User: The site on Nob1, an archaeal endoribonuclease, mixes nonpolar side chains, exposed backbone and many lysines. How can a binder cover the greasy parts while satisfying the polar ones? The starting point is an 89-residue helical minibinder.

Target: MVSKILDATAFYAGIPFVSNDSFMTTSIVYEEIQHIKAKQGALEMLQQTNRLQIRDPSEKNIDIVKDASIKTGDNATISKQDMSIIALALENDCELITDDFAVTNVAKQLKIKTTPLMTQGIKTVGKWISYCSTCGKEFPKEKECPICGNKLNRKLIKKSI

Starting binder: GEEEEKEIDAILDKMEEKISKIFTPSDYLVEKGKKEPVDESIKESHVLNLQYQKDEFIEELSKYDHPDAKDAIKSIDEVFNDLIRRIRQ

The two are predicted to dock like this:
């Protein structure tokens, strides 16, 4: 089975934990996510079952990515971690899972397939709204209730799109 | 004050994008669990990720002694705990 390359954002979003796919990432990205103690057992299990592999790209492929980033104008915005996962994708001819525009631009310059994090057809967003506990009504981003004048509370809602 | 409100608003706006990236796979897992058994290790791993993310958002907002931050913390806690509960069902 062909592995998919993960950036740190995909780990934080939980992509490897909701899929039976095989994944790969670089040591520099993995070091960043290891600071999450609550995930330590889950990451170990993914590696033991070969669902996550840690691989590092060659310096030659990192240099190729750097040159591509200059051509796209994204060199100043992509991180060392970003360059490592793009180079890994190039080296292994693997698709890259990312929502980052700059990473996508550089990957496209190198003919690397990119896939957004949210490809499952279900899209849910979080939205901050203002809520009046007196009126029981929701408003966009207002500070006072337009009905009763009371101060509105901040409320996070989950909305399917 | 008014400057704290603006800082808190900016933080909430940034969190909105991160939270949305967490919510979509979480809802996928909930909906999948209604149709077929889901591997308990997958559910546990995602729950731990949700707990971590909730705590990080709350910690950032806890730096402010302000009603807007306290409201946001309460709402984050409620929404994330509800999601965790639904995944564990």
């Amino acid at each position: 089975m062909v592995s998919k390359i993960l950036d740190a954002t995909a780990f934080y979003a939980g992509i490897p934990f909701v899929s039976n796919d095989s994944f790969m990432t670089t040591s520099i990205v993995y070091e960043e996510i290891q600071h999450i103690k609550a995930k330590q057992g889950a990451l170990e299990m993914l590696q033991q079952t070969n669902r996550l592999q840690i691989r590092d790209p060659s310096e030659k492929n990192i240099d190729i990515v750097k040159d591509a980033s200059i051509k796209t104008g994204d060199n100043a915005t992509i991180s060392k971690q970003d360059m490592s996962i793009i180079a890994l994708a190039l080296e292994n001819d693997c698709e890259l899972i990312t929502d980052d525009f700059a990473v996508t631009n550089v990957a496209k310059q190198l003919k690397i397939k990119t896939t957004p994090l949210m490809t499952q057809g279900i899209k849910t967003v979080g939205k901050w709204i203002s809520y009046c506990s007196t009126c029981g009504k929701e408003f966009p981003k207002e500070k006072e209730c337009p009905i009763c004048g009371n101060k509105l509370n901040r409320k996070l809602i989950k909305k399917s799109i | 004050g008014e400057e704290e409100e603006k800082e808190i608003d900016a933080i909430l706006d940034k969190m909105e994008e991160k939270i949305s990236k967490i919510f979509t796979p979480s809802d996928y897992l909930v909906e999948k669990g209604k149709k077929e058994p889901v591997d308990e290790s997958i559910k546990e791993s995602h729950v731990l990720n949700l707990q971590y993310q909730k705590d990080e958002f709350i910690e950032e907002l806890s730096k402010y002694d302000h009603p807007d931050a306290k409201d946001a913390i309460k709402s984050i806690d409620e929404v994330f705990n509800d999601l965790i509960r639904r995944i564990r069902q």

Reply: It needs complementary shapes and charges, plus partners for the polar groups it buries. Every structure here is computed, and every effect reflects a prediction model's rating of the interface, not a measurement. Each variant is compared with the working design, the best one so far.

User: What happens with I22M and F23A in the binder's first helix?

Reply: The modelled interaction gets much weaker, and the binder has no reliable placement. F23 originally lies against target T124, G126 and K158, while I22 only grazes target Y12 and A13. Losing the ring may remove useful packing, but the two changes cannot be separated.

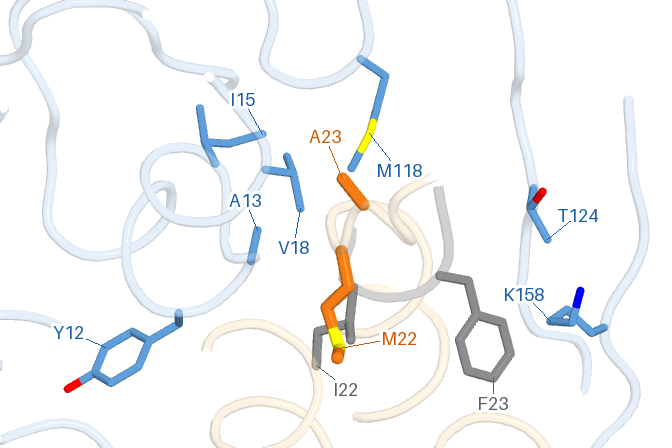
F23A and I22M laid onto the earlier pose near target Y12, A13, T124 and K158, with old side chains gray, new ones orange and target residues blue. Only one of the repeated predictions is pictured each time, with dashes for its possible hydrogen bonds; the discussion ignores those that don't recur across predictions.

User: And H46W with D68W?

Reply: This pair also greatly weakens the modelled interaction, leaving the pose uncertain. H46 in helix 2 rests on target V18, and D68 in helix 3 forms a salt bridge with target K151. Either the added bulk or the lost charge could be responsible.

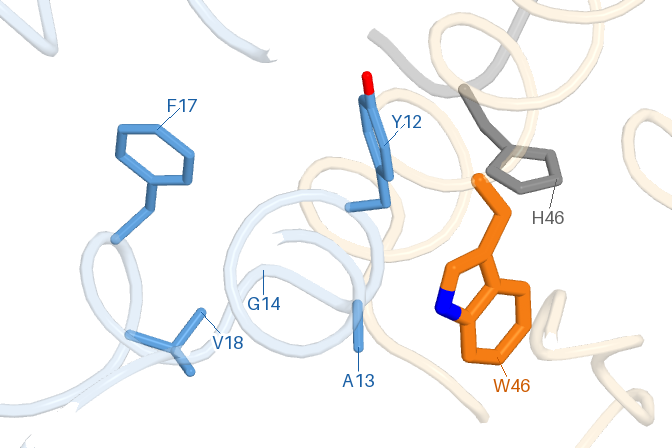
H46W beside target G14, F17 and V18.

User: What about Q53R alone, in helix 2?

Reply: The modelled interaction is far weaker. The glutamine sits against target Y12, and with no dependable pose for the longer, charged arginine, the contacts cannot explain the loss.

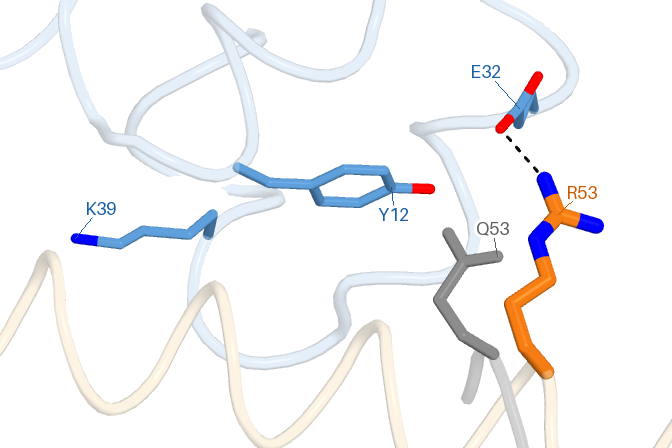
Q53R near target Y12, E32 and K39.

User: How do I22L and F23D fare?

Reply: They weaken the modelled interaction sharply, and no clear pose emerges. Aspartate is costly to bury and probably cannot replace the ring's packing on target T124 and G126, though I22L may contribute too.

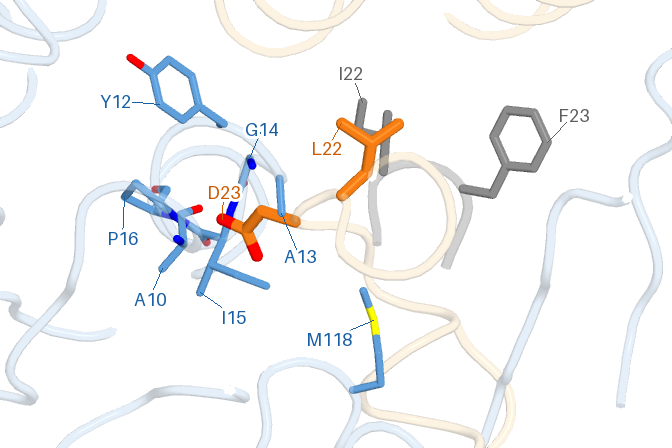
F23D and I22L laid onto the earlier pose near target Y12, A13, I15 and M118.

User: What does Q53L do?

Reply: It gives a much weaker modelled interaction, with no trustworthy placement. Both a nonpolar and a charged replacement do poorly beside target Y12, suggesting that this design depends on the glutamine or is easily unsettled.

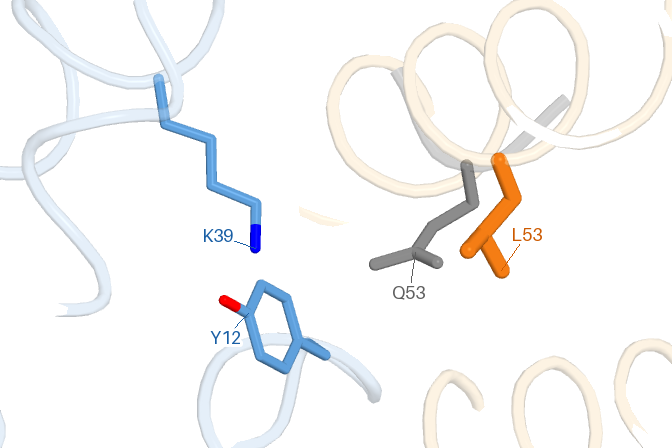
Q53L laid onto the earlier pose beside target Y12 and K39.

User: And A72M in helix 3?

Reply: The modelled interaction becomes far weaker and the pose unreliable. The alanine's methyl group fits against target W128, so there may be no room for methionine.

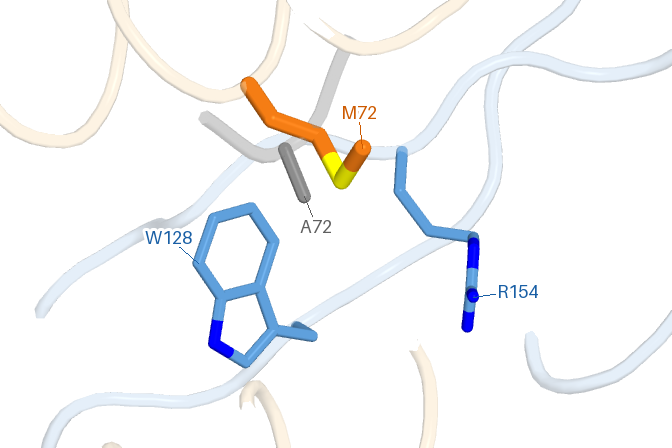
A72M beside target W128 and R154.

User: What about D9E in helix 1 with N49F in helix 2?

Reply: Together they weaken the modelled interaction. D9 pairs with target K143 and R154, whereas E9 keeps only the R154 bridge. N49 skims target F11 through G14, while F49 settles on target A13, G14 and F17. Elsewhere, binder E16 and S20 lose hydrogen bonds to the target backbone, which may outweigh the new packing.

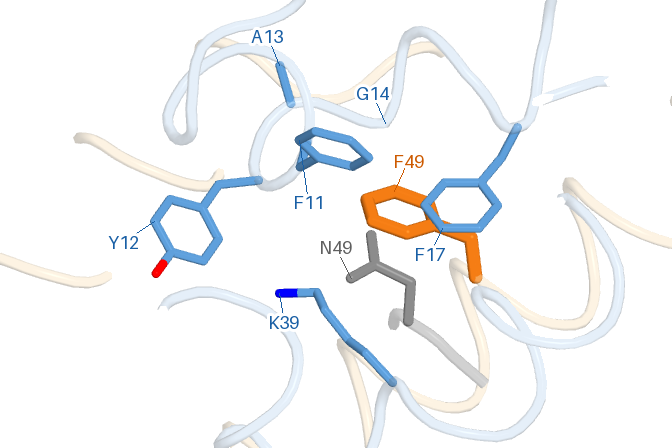
N49F, from the variant with D9E, near target A13, G14 and F17.

User: And N49F by itself?

Reply: Again the modelled interaction is weaker, so the loss does not require D9E. The ring covers target Y12, A13, G14 and F17, but the binder shifts and its L12 loses a backbone hydrogen bond to target W128. The ring seems to fit at the expense of contacts in helix 1.

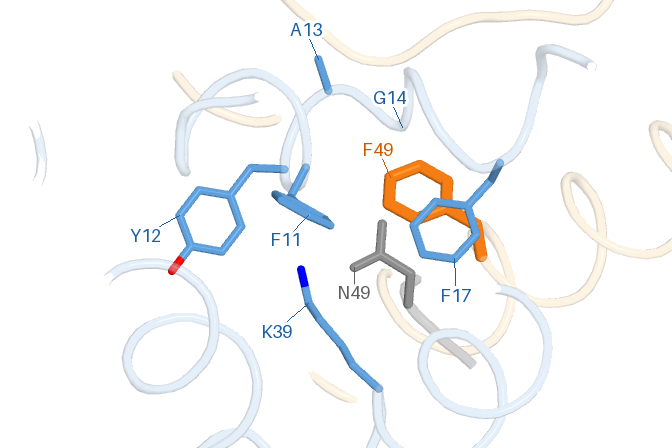
N49F alone, near target Y12, A13, G14 and F17.

User: What comes of S20N with I76V?

Reply: A far weaker modelled interaction, without a convincing pose. S20 in helix 1 hydrogen bonds to the backbone of target G126, and I76 in helix 3 leans on target W128. Asparagine might crowd the first contact, or the shorter valine loosen the second.

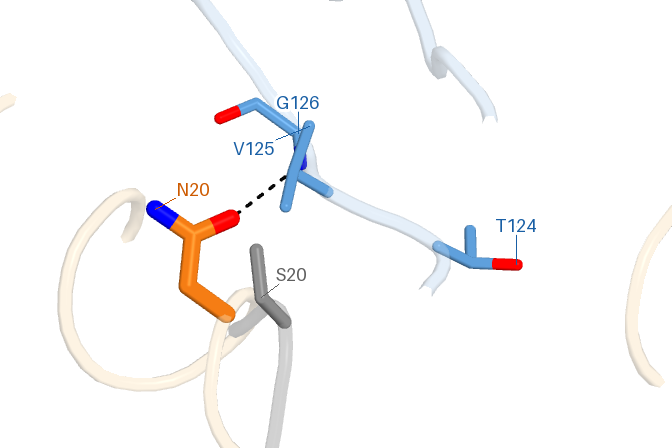
S20N beside target T124, V125 and G126.

User: How about H46Q?

Reply: The modelled interaction weakens greatly, and the placement is uncertain. Glutamine can hydrogen bond as histidine does, so the missing feature may be a flat ring against target V18. The starting binder remains the working design.

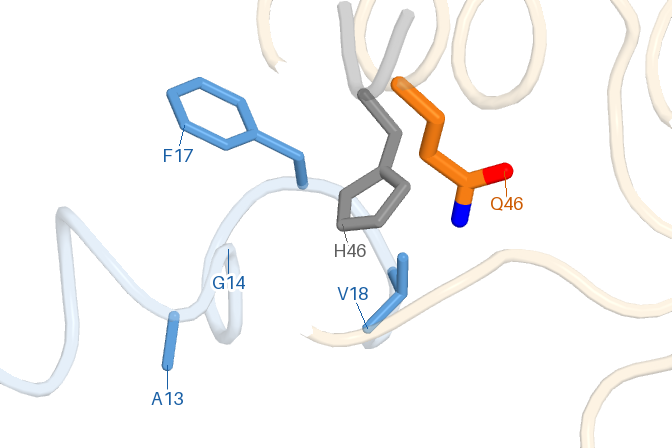
H46Q near target G14, F17 and V18.

User: What do P25L and H46F do?

Reply: The modelled interaction gets stronger, and this variant becomes the working design. In helix 1, P25 touches target V18 and M118, while L25 reaches target A13, G14, I15 and M118. F46 keeps the histidine's contact with target V18 and adds G14 and F17. Binder K21 also gains a salt bridge to target D99. Fuller coverage of a nonpolar patch is a plausible reason, though neither change can be credited alone.

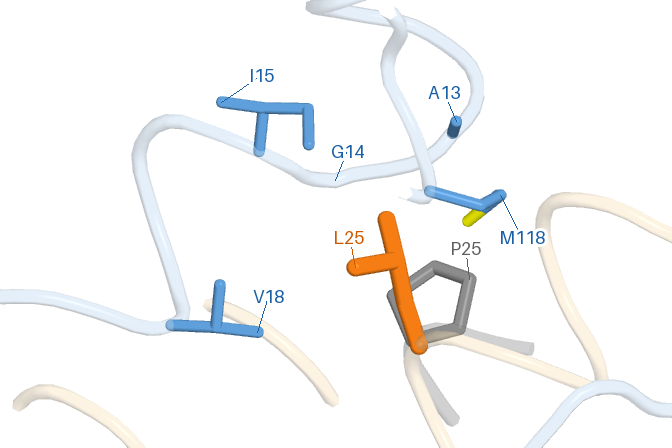
P25L among target A13, G14, I15, V18 and M118.

User: From there, what about D27L and V79I?

Reply: They make the modelled interaction weaker and are not kept. D27 in helix 1 hydrogen bonds to target T124 and pairs with target K158, while leucine can do neither and makes little contact. In helix 3, I79 retains the valine's contact with target L156 and adds I157. That extra packing apparently does not repay the lost polar contacts.

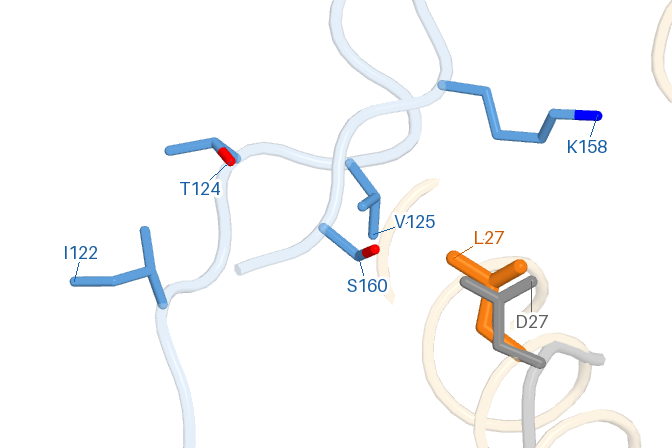
D27L near target T124, V125 and K158.

User: And N49F with L83D?

Reply: The modelled interaction becomes much stronger, so both changes join the working design. F49 trades the asparagine's hydrogen bonds to target K39 and the Y12 backbone for packing across target Y12, A13, G14 and F17. In helix 3, L83 merely rests against target K158, whereas D83 forms a salt bridge with it. Since N49F alone hurts the starting binder, the gain may come from D83, from a better fit of the ring alongside L25 and F46, or from both.

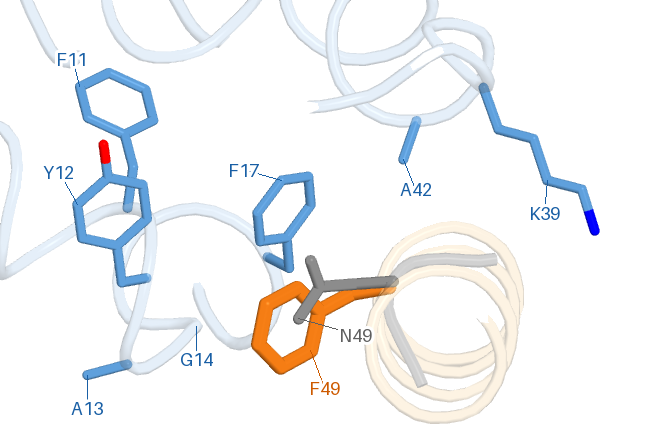
N49F, from the variant with L83D, near target Y12, G14, F17 and K39.

User: What does E5Q do, early in helix 1?

Reply: The modelled interaction is essentially unchanged, and E5 stays. Glutamine gives up a salt bridge with target K143 and only brushes target R154. That bridge seems to add little, as is common for ion pairs exposed to water.

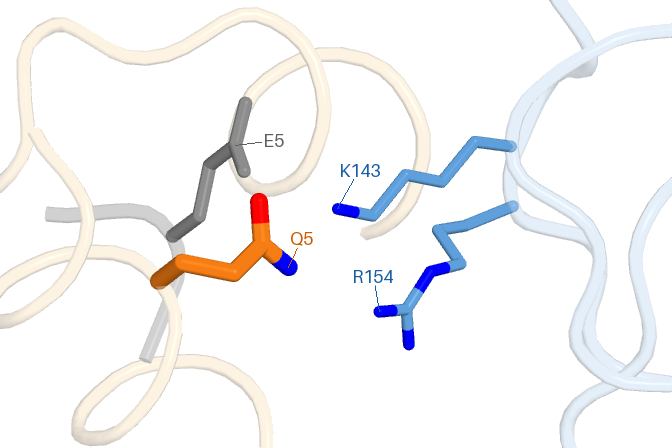
E5Q near target K143 and R154.

User: How about S20A with L25R?

Reply: This variant has a weaker modelled interaction and is set aside. A20 still touches target V125 but lacks the hydroxyl that bonds to the target G126 backbone. R25 gains hydrogen bonds to the backbone of target A13 and L117, yet loses the leucine's packing on target V18 and M118. Either loss could account for the result.

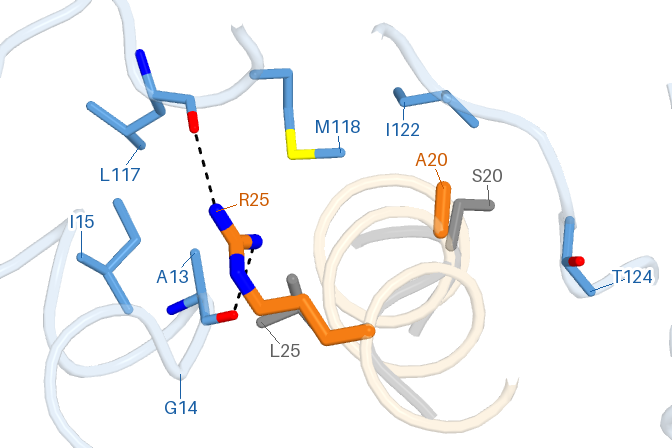
L25R and S20A near target A13, L117, M118 and I122.

User: What does Q53R do in the current working design?

Reply: Here it strengthens the modelled interaction and is carried forward. Q53 now hardly reaches target Y12, while arginine lies against that residue and hydrogen bonds to its backbone. The same change is very damaging in the starting binder, so the intervening changes may hold helix 2 where the longer side chain is useful.

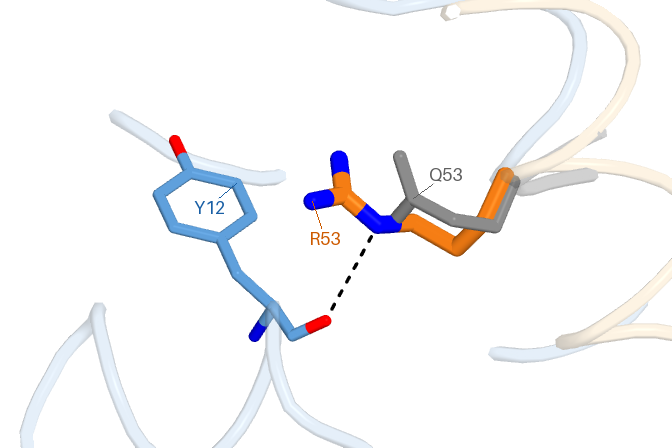
Q53R beside target Y12.

User: And I42A in helix 2?

Reply: The modelled interaction gets far weaker, so I42 stays. Isoleucine nestles against target V18, S19 and N20, while alanine makes only glancing contact. Binder S41 and S45 also lose hydrogen bonds to target R51 and F17, respectively, suggesting that the branched side chain seats this part of the helix.

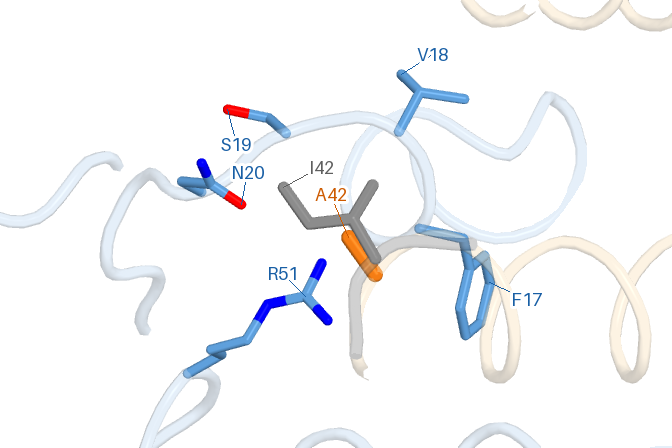
I42A near target F17, V18, S19, N20 and R51.

User: Which design is best overall, and what does this target want?

Reply: The best carries P25L, H46F, N49F, Q53R and L83D. Its predicted interface is confident, and its modelled interaction is much stronger than the starting binder's.

Final binder: GEEEEKEIDAILDKMEEKISKIFTLSDYLVEKGKKEPVDESIKESFVLFLQYRKDEFIEELSKYDHPDAKDAIKSIDEVFNDDIRRIRQ

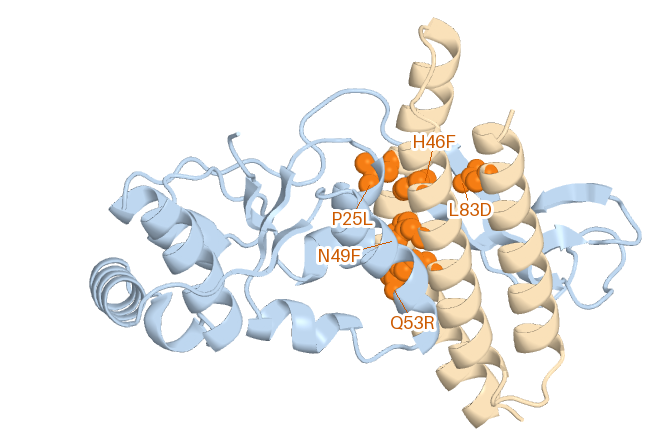
The final complex, with the target pale blue, the binder pale orange and side chains that differ from the start as orange spheres.

The predictions favor broad nonpolar coverage of the target from Y12 to N20, using binder L25, I42, F46 and F49, with R53 reaching the target Y12 backbone. Single changes support I42 and R53, while the others enter in pairs. Both F49 and R53 do poorly when added alone to the starting binder, so context appears to matter.

Along the target's strands, the predictions favor a small hydrogen bond donor at binder position 20, an aromatic ring at 23, a small side chain at 72 against target W128, and carboxylates at 27 and 83 beside target K158. The charge at binder position 5 appears dispensable. They disfavor trimming binder I42, enlarging A72 or putting glutamine at 46, and, on the less direct evidence of paired changes, removing the ring of F23 or the polar groups of S20 and D27.